Researcher: A phenylalanine stands out on a helix of our target, ribosomal RNA large subunit methyltransferase H from Desulfonatronum, and a 75-residue minibinder lies across it.

The target is: MKSICCLAVGRLKTPHWVAAAEHYVKLISRFTRLDQSVVKDAPGHLSPEARNEFEGRALLVGLGPKDLLLGLDVRGHAYSSEGFSAAMAQWLEDPVRRPCFVIGGAYGLSPPVLDRSDRLISLGTMTLPHELARVVLFEQIYRAMTILRGTGYHH

The starting binder is: MNGRPSPQAIADFLLIVKEMLKMIGKIARKVARARRRYRRSGGSEEAREEVEDREEHLAFALQILIEAIEEFLAQ

Here is the predicted structure of the unmutated complex.
Amino acid sequence: MKSICCLAVGRLKTPHWVAAAEHYVKLISRFTRLDQSVVKDAPGHLSPEARNEFEGRALLVGLGPKDLLLGLDVRGHAYSSEGFSAAMAQWLEDPVRRPCFVIGGAYGLSPPVLDRSDRLISLGTMTLPHELARVVLFEQIYRAMTILRGTGYHH
Amino acid sequence: MNGRPSPQAIADFLLIVKEMLKMIGKIARKVARARRRYRRSGGSEEAREEVEDREEHLAFALQILIEAIEEFLAQ
């Protein structure tokens, strides 16, 4: 079964967010593998623009030419649960590429990462903390998989 | 001629290069693992495709690093 990739800036550090993310990764594993990779948070002394460049260049290296890049950005497409499930089905059916979700750091995704993105996705118009956004994404991936397989989690 | 970068700009860029090289190292290890799987599989088409995909990613990542260095030197 085709795997899903998540590439994010920074490791989860807060114990309850780590536990929540691990919970959903385990649930997702019943359907497909979620491969996780991280790049380092930019050093604190850098300007916002330089932090964006540091993180963006590392993200671009981590993304393969056959990754279907799904950038998380508040200005991206906001799906319903059923819409996201349908989109996931299409991305998983891609004959060459695998879906790869990309989550930026505190200052979001750099312009080169946004330009490389095949799709921009929004989890909503409200701002979420970086770690919570990652947990929400994992829950939504799980929910989408349950809808595709008809397991009854989604009501 | 392009202006000389400040010592701080050089230091910051070296941090970027360091992080890119760490990511390239991870990709290189995935190439090595894919090559071992290919040998153990007796040369299966699926294993061969993984090797090719991983090697393509490594080449792509190295090109990104080279371009970043060229851009910095051109400032």
């Amino acid at each position: 079964m085709k795997s899903i990739c998540c590439l994010a800036v920074g490791r989860l550090k807060t114990p309850h967010w780590v536990a929540a993310a691990e919970h959903y990764v385990k649930l997702i594993s019943r359907f497909t593998r979620l491969d996780q990779s991280v790049v380092k948070d930019a050093p604190g002394h850098l300007s916002p623009e330089a932090r964006n460049e540091f993180e963006g260049r590392a993200l671009l290296v981590g993304l393969g030419p056959k990754d279907l890049l799904l950038g998380l950005d508040v200005r991206g497409h906001a799906y319903s649960s059923e819409g996201f499930s349908a989109a996931m089905a299409q991305w998983l059916e891609d004959p060459v590429r695998r879906p790869c979700f990309v989550i930026g750091g505190a200052y979001g995704l750099s312009p080169p990462v946004l330009d490389r993105s095949d799709r921009l996705i929004s989890l909503g118009t409200m701002t979420l903390p970086h770690e919570l956004a990652r947990v929400v994404l994992f829950e939504q991936i799980y929910r989408a998989m349950t809808i595709l397989r008809g397991t009854g989690y989604h009501h | 001629m392009n202006g000389r970068p400040s010592p701080q700009a050089i230091a910051d860029f070296l941090l970027i290069v360091k992080e890119m090289l760490k990511m390239i190292g991870k990709i290189a290890r995935k190439v090595a693992r894919a090559r071992r799987r290919y040998r153990r599989s007796g040369g299966s088409e699926e294993a061969r495709e993984e090797v090719e995909d991983r090697e393509e990613h490594l080449a792509f990542a190295l090109q990104i690093l080279i371009e970043a260095i060229e851009e910095f030197l051109a400032q």

Modeller: All structures and binding outcomes here come from prediction, with no experimental measurement behind them. Each step is compared with the baseline, the best design so far.

Researcher: What about M20H with D53E? Binder M20 rests against target R57 and V61, and binder D53 forms a salt bridge with target K66.

Modeller: The pair is predicted to be strongly deleterious. H20 keeps only V61, and E53 loses the bridge. A polar ring may suit this greasy patch less than flexible methionine does.

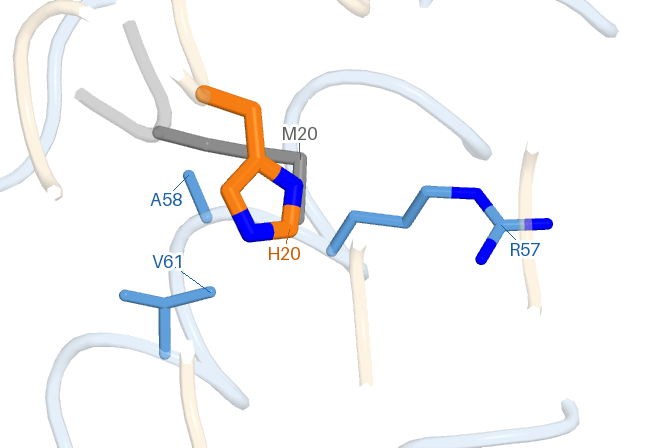
M20H near target R57, A58 and V61, with the old side chain gray, the new one orange and target residues blue. Here and below, any dashes link polar atoms that lie close in one sampled model; the text follows the consensus of the predictions, so the two can differ.

Researcher: And I16H with E19M? Binder I16 touches target E53, F54 and R57, while E19 touches F54 and K40, hydrogen-bonding to the latter's backbone.

Modeller: This is also predicted to be strongly deleterious. H16 gives up target E53, and M19 trades K40 for A58. Binder L15 leaves F54, suggesting disturbed packing around that ring.

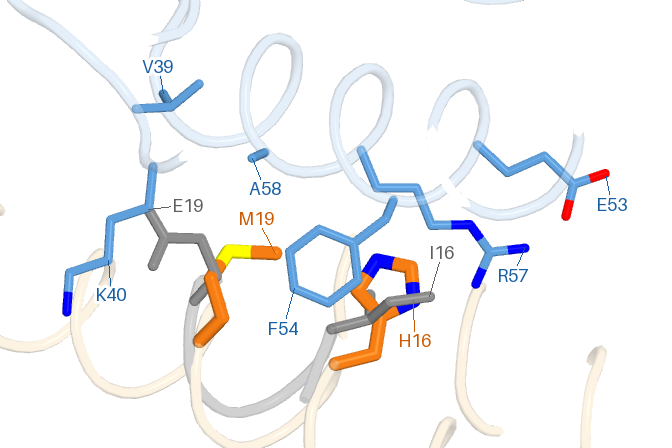
I16H and E19M around target K40, F54 and R57.

Researcher: What do K22R and M23E do? Binder K22 has no steady partner, and M23 sits against target V39 and V61.

Modeller: Together they are predicted to be beneficial, and both enter the baseline. R22 lies against target K40 despite their like charges. E23 keeps both valines and adds A58, though binder D12 and E19 lose hydrogen bonds. The added packing may help, but neither substitution can be credited alone.

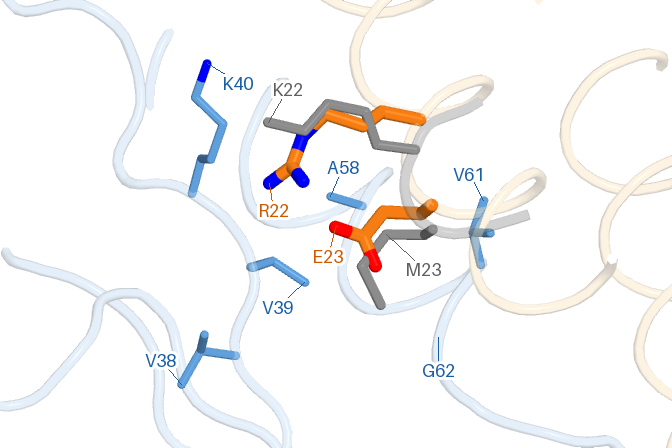
K22R and M23E beside target V39, K40, A58 and V61.

Researcher: How about I16L with A68L? Both original residues touch target R57, and I16 also meets E53 and F54.

Modeller: The step is predicted to be highly deleterious. Both leucines reach R57, but L16 misses E53 and binder M20 loses R57. Leucine's different branching or the extra bulk at 68 may spoil the fit.

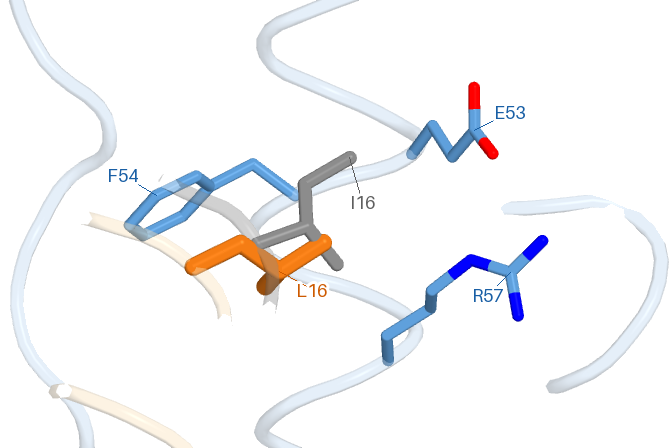
I16L near target E53, F54 and R57.

Researcher: And aromatics, I16W and E19F, where both old residues touch target F54?

Modeller: They are predicted to be strongly deleterious. The binder shifts, with W16 holding only F54 and F19 meeting target V39 and K40. The rings are probably too large for the original arrangement.

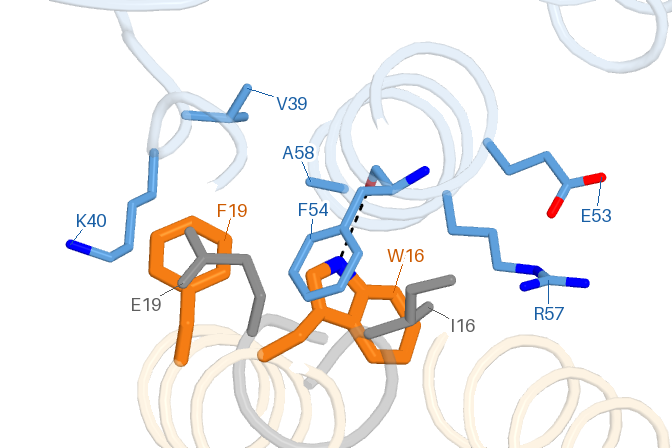
I16W and E19F around target V39, K40 and F54.

Researcher: What of I16G with R22K? That removes the side chain against target F54 and shortens the one against K40.

Modeller: It is predicted to be deleterious. G16 only grazes F54, and K22 stays near K40's charge without packing there. Glycine likely leaves a gap and loosens the helix.

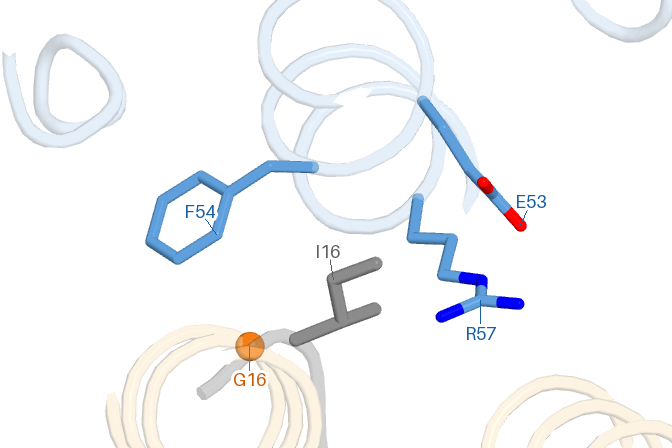
I16G beside target E53, F54 and R57.

Researcher: D53N and E71G remove the binder's salt bridges to target K66 and R57. What follows?

Modeller: The change is predicted to be neutral, so the baseline stays. N53 hydrogen-bonds to K66 and G71 has no steady partner. Binder E56 now bridges to K66, perhaps compensating. Neither original bridge appears essential.

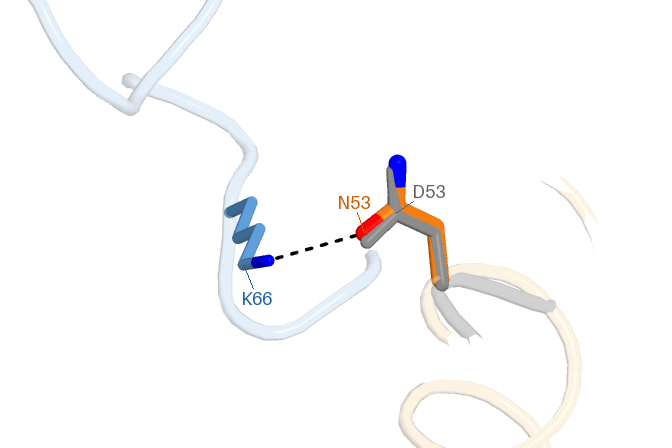
D53N beside target K66.

Researcher: Next, E19Y with I64V? Binder E19 touches target K40 and F54, and I64 touches target L60 and V61.

Modeller: This combination is predicted to be strongly deleterious. Both new residues keep those partners, though binder R22 stops packing against K40. Tyrosine may crowd that corner, but the contacts explain little.

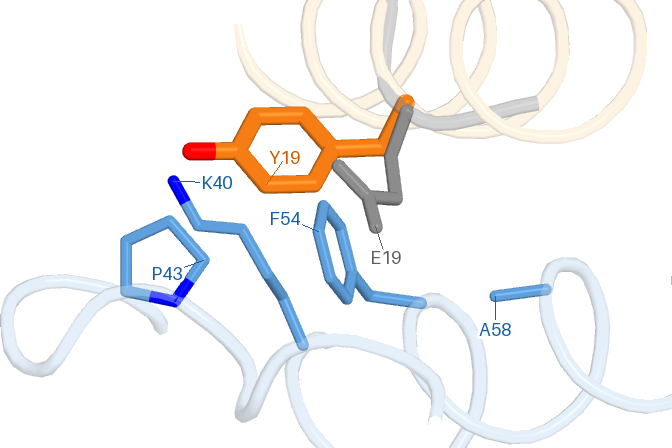
E19Y among target K40, P43, F54 and A58.

Researcher: And M1S with F60E? Binder M1 has no steady contact, while F60 covers target G64 and P65.

Modeller: That is predicted to be neutral and is not kept. S1 stays free and E60 still touches P65, so this loop seems not to need an aromatic partner.

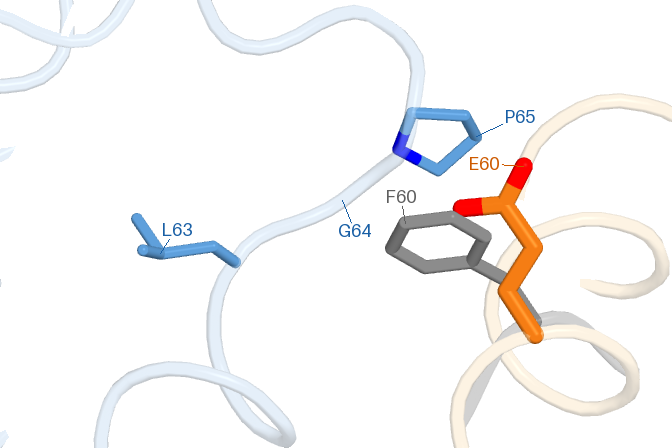
F60E near target L63, G64 and P65.

Researcher: What about D12S with K26P? Binder D12 leans on target L46, and K26 hydrogen-bonds to the backbone of target V38.

Modeller: These are predicted to be severely deleterious. S12 hardly reaches L46, and P26 makes no steady contact. Besides forfeiting the hydrogen bond, proline probably distorts the first helix.

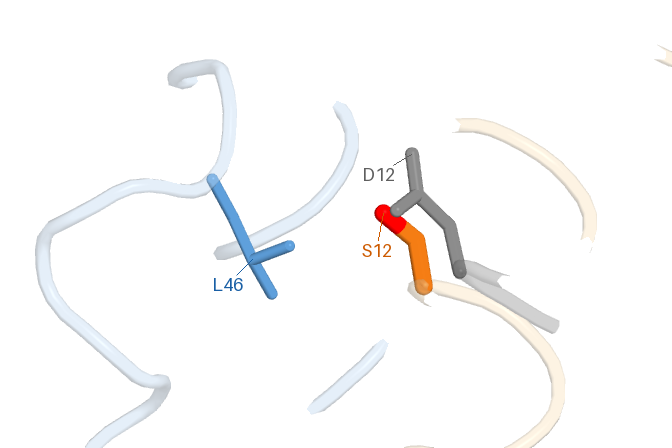
D12S beside target L46.

Researcher: And M20D with H57T? Binder M20 touches target R57 and V61. Binder H57 hydrogen-bonds to V61's backbone and lies along target G62 through P65.

Modeller: The pair is predicted to be strongly deleterious. No reliable bound arrangement emerges, so new contacts are unknown. Aspartate may put a charge against nonpolar surface, and threonine may be too short for the loop.

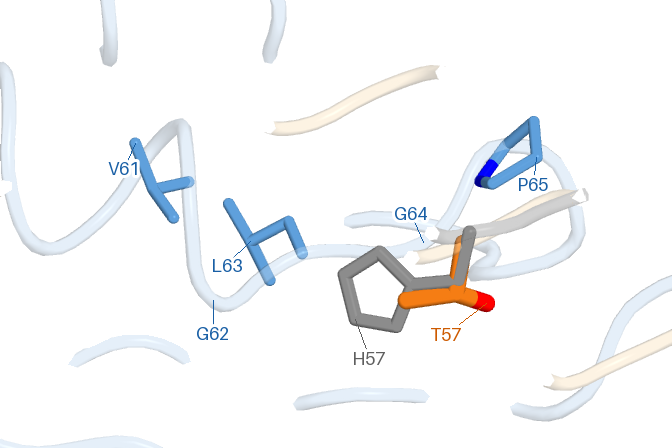
H57T laid onto the baseline's pose, beside target V61 through P65.

Researcher: How do E56V and A68E fare? Binder E56 touches target P65, and A68 touches target R57.

Modeller: They are predicted to be deleterious. V56 only brushes P65. E68 gains a salt bridge to R57 but sits near target E53, so repulsion or lost packing may outweigh that gain.

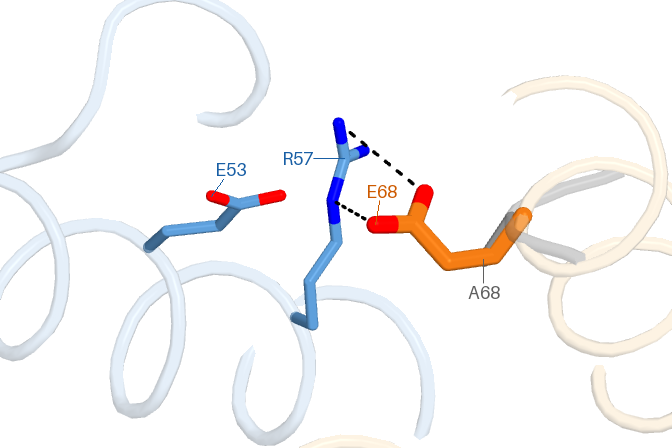
A68E near target E53 and R57.

Researcher: What about E23W with A68R? Binder E23 nestles among target V39, A58 and V61, and A68 faces target R57.

Modeller: This step is predicted to be highly deleterious, and the binder cannot be placed with confidence. Tryptophan may overfill its niche, while the new arginine could repel R57.

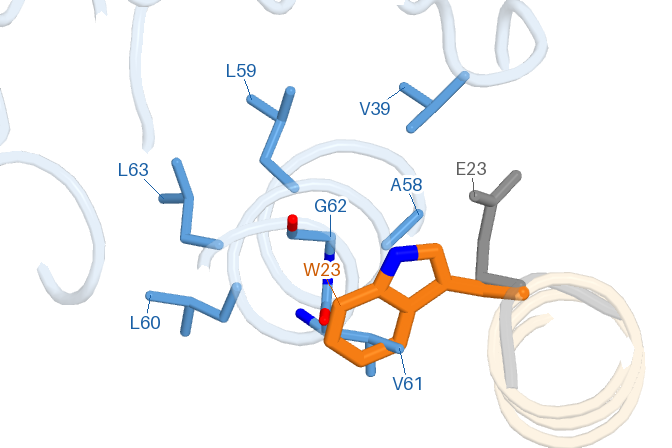
E23W laid onto the baseline's pose, near target V39, A58 and V61.

Researcher: And H57K with E71D? The histidine follows the target loop after V61, and the glutamate bridges to target R57.

Modeller: The result is predicted to be deleterious. D71 keeps the bridge. K57 hydrogen-bonds to target G62's backbone instead of V61's and packs only against G64. Lysine probably covers the loop less well than a flat ring.

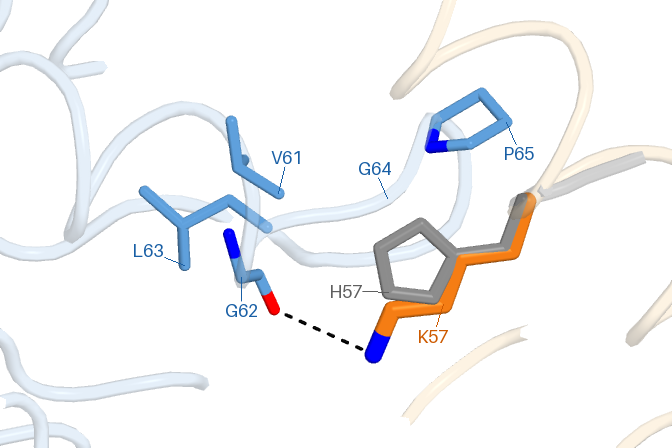
H57K along target V61 through P65.

Researcher: What about I16V with I64V? The first isoleucine meets target E53, F54 and R57, the second target L60 and V61.

Modeller: Trimming both is predicted to be neutral, leaving the baseline unchanged. V16 retains F54 and R57, and V64 retains L60. Valine shares isoleucine's branching near the backbone, which may be what position 16 needs. This also points to E19Y as the likelier cause of the earlier loss alongside I64V.

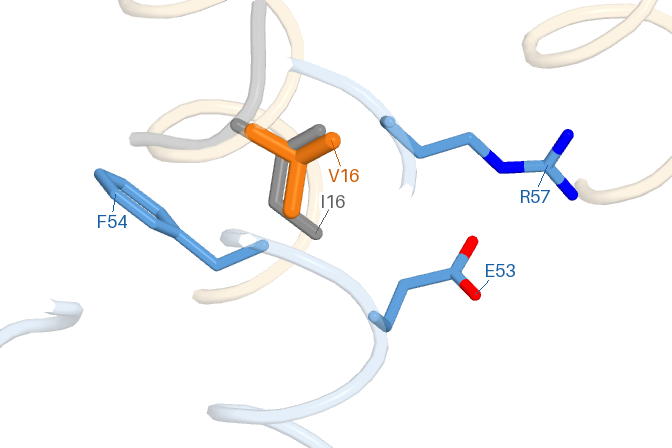
I16V near target E53, F54 and R57.

Researcher: And F60S with I64L? Binder F60 covers target G64 and P65, and I64 rests on target L60 and V61.

Modeller: The pair is predicted to be beneficial and joins the baseline. S60 touches P65, and L64 keeps isoleucine's partners. Leucine may fit better and favors helices, but the contacts do not reveal which substitution helps.

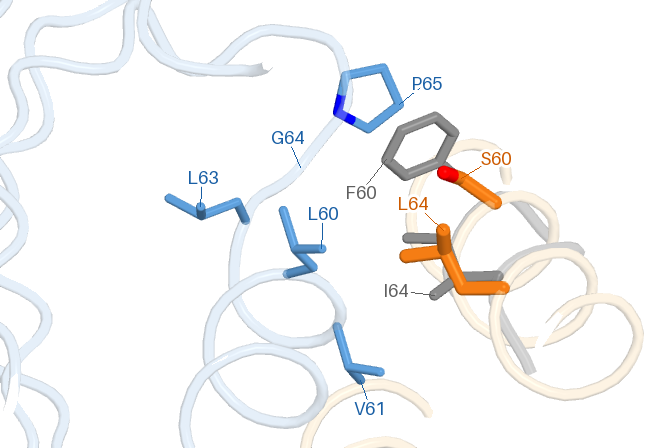
F60S and I64L near target L60, V61, G64 and P65.

Researcher: Which design is best overall?

Modeller: The one carrying K22R, M23E, F60S and I64L, with a confidently modelled interface and much better predicted binding than the start.

Its sequence is: MNGRPSPQAIADFLLIVKEMLREIGKIARKVARARRRYRRSGGSEEAREEVEDREEHLASALQLLIEAIEEFLAQ

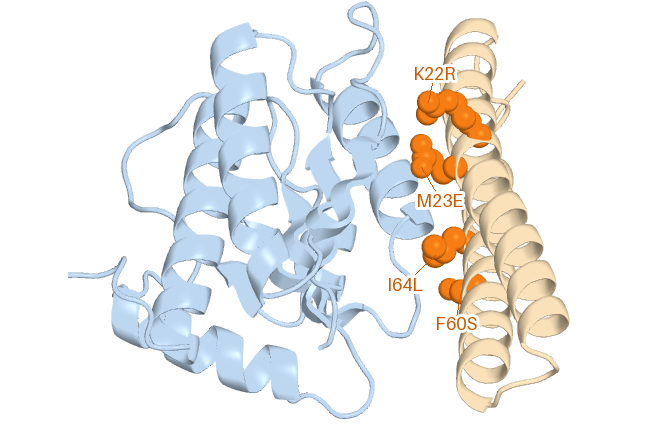
The final complex, with the target pale blue, the binder pale orange and side chains that differ from the start as orange spheres.

Researcher: So what does this target want?

Modeller: The predictions favor close nonpolar packing along the target helix bearing F54, R57 and V61. On the binder, that means isoleucine or valine at 16, methionine at 20 and an aliphatic residue at 64, leucine in the best design. They also favor E19, R22, E23 and K26 facing target V38 through K40, histidine at 57 along the loop backbone, and a small alanine at 68. Binder position 60 accepts polar residues, and the salt bridges from 53 and 71 look dispensable.

They disfavor aromatics at 16, 19 and 23, glycine or leucine at 16, polar replacements at 20, larger residues at 68 and proline within the helix. Because the substitutions come in pairs, each single-position preference remains an inference.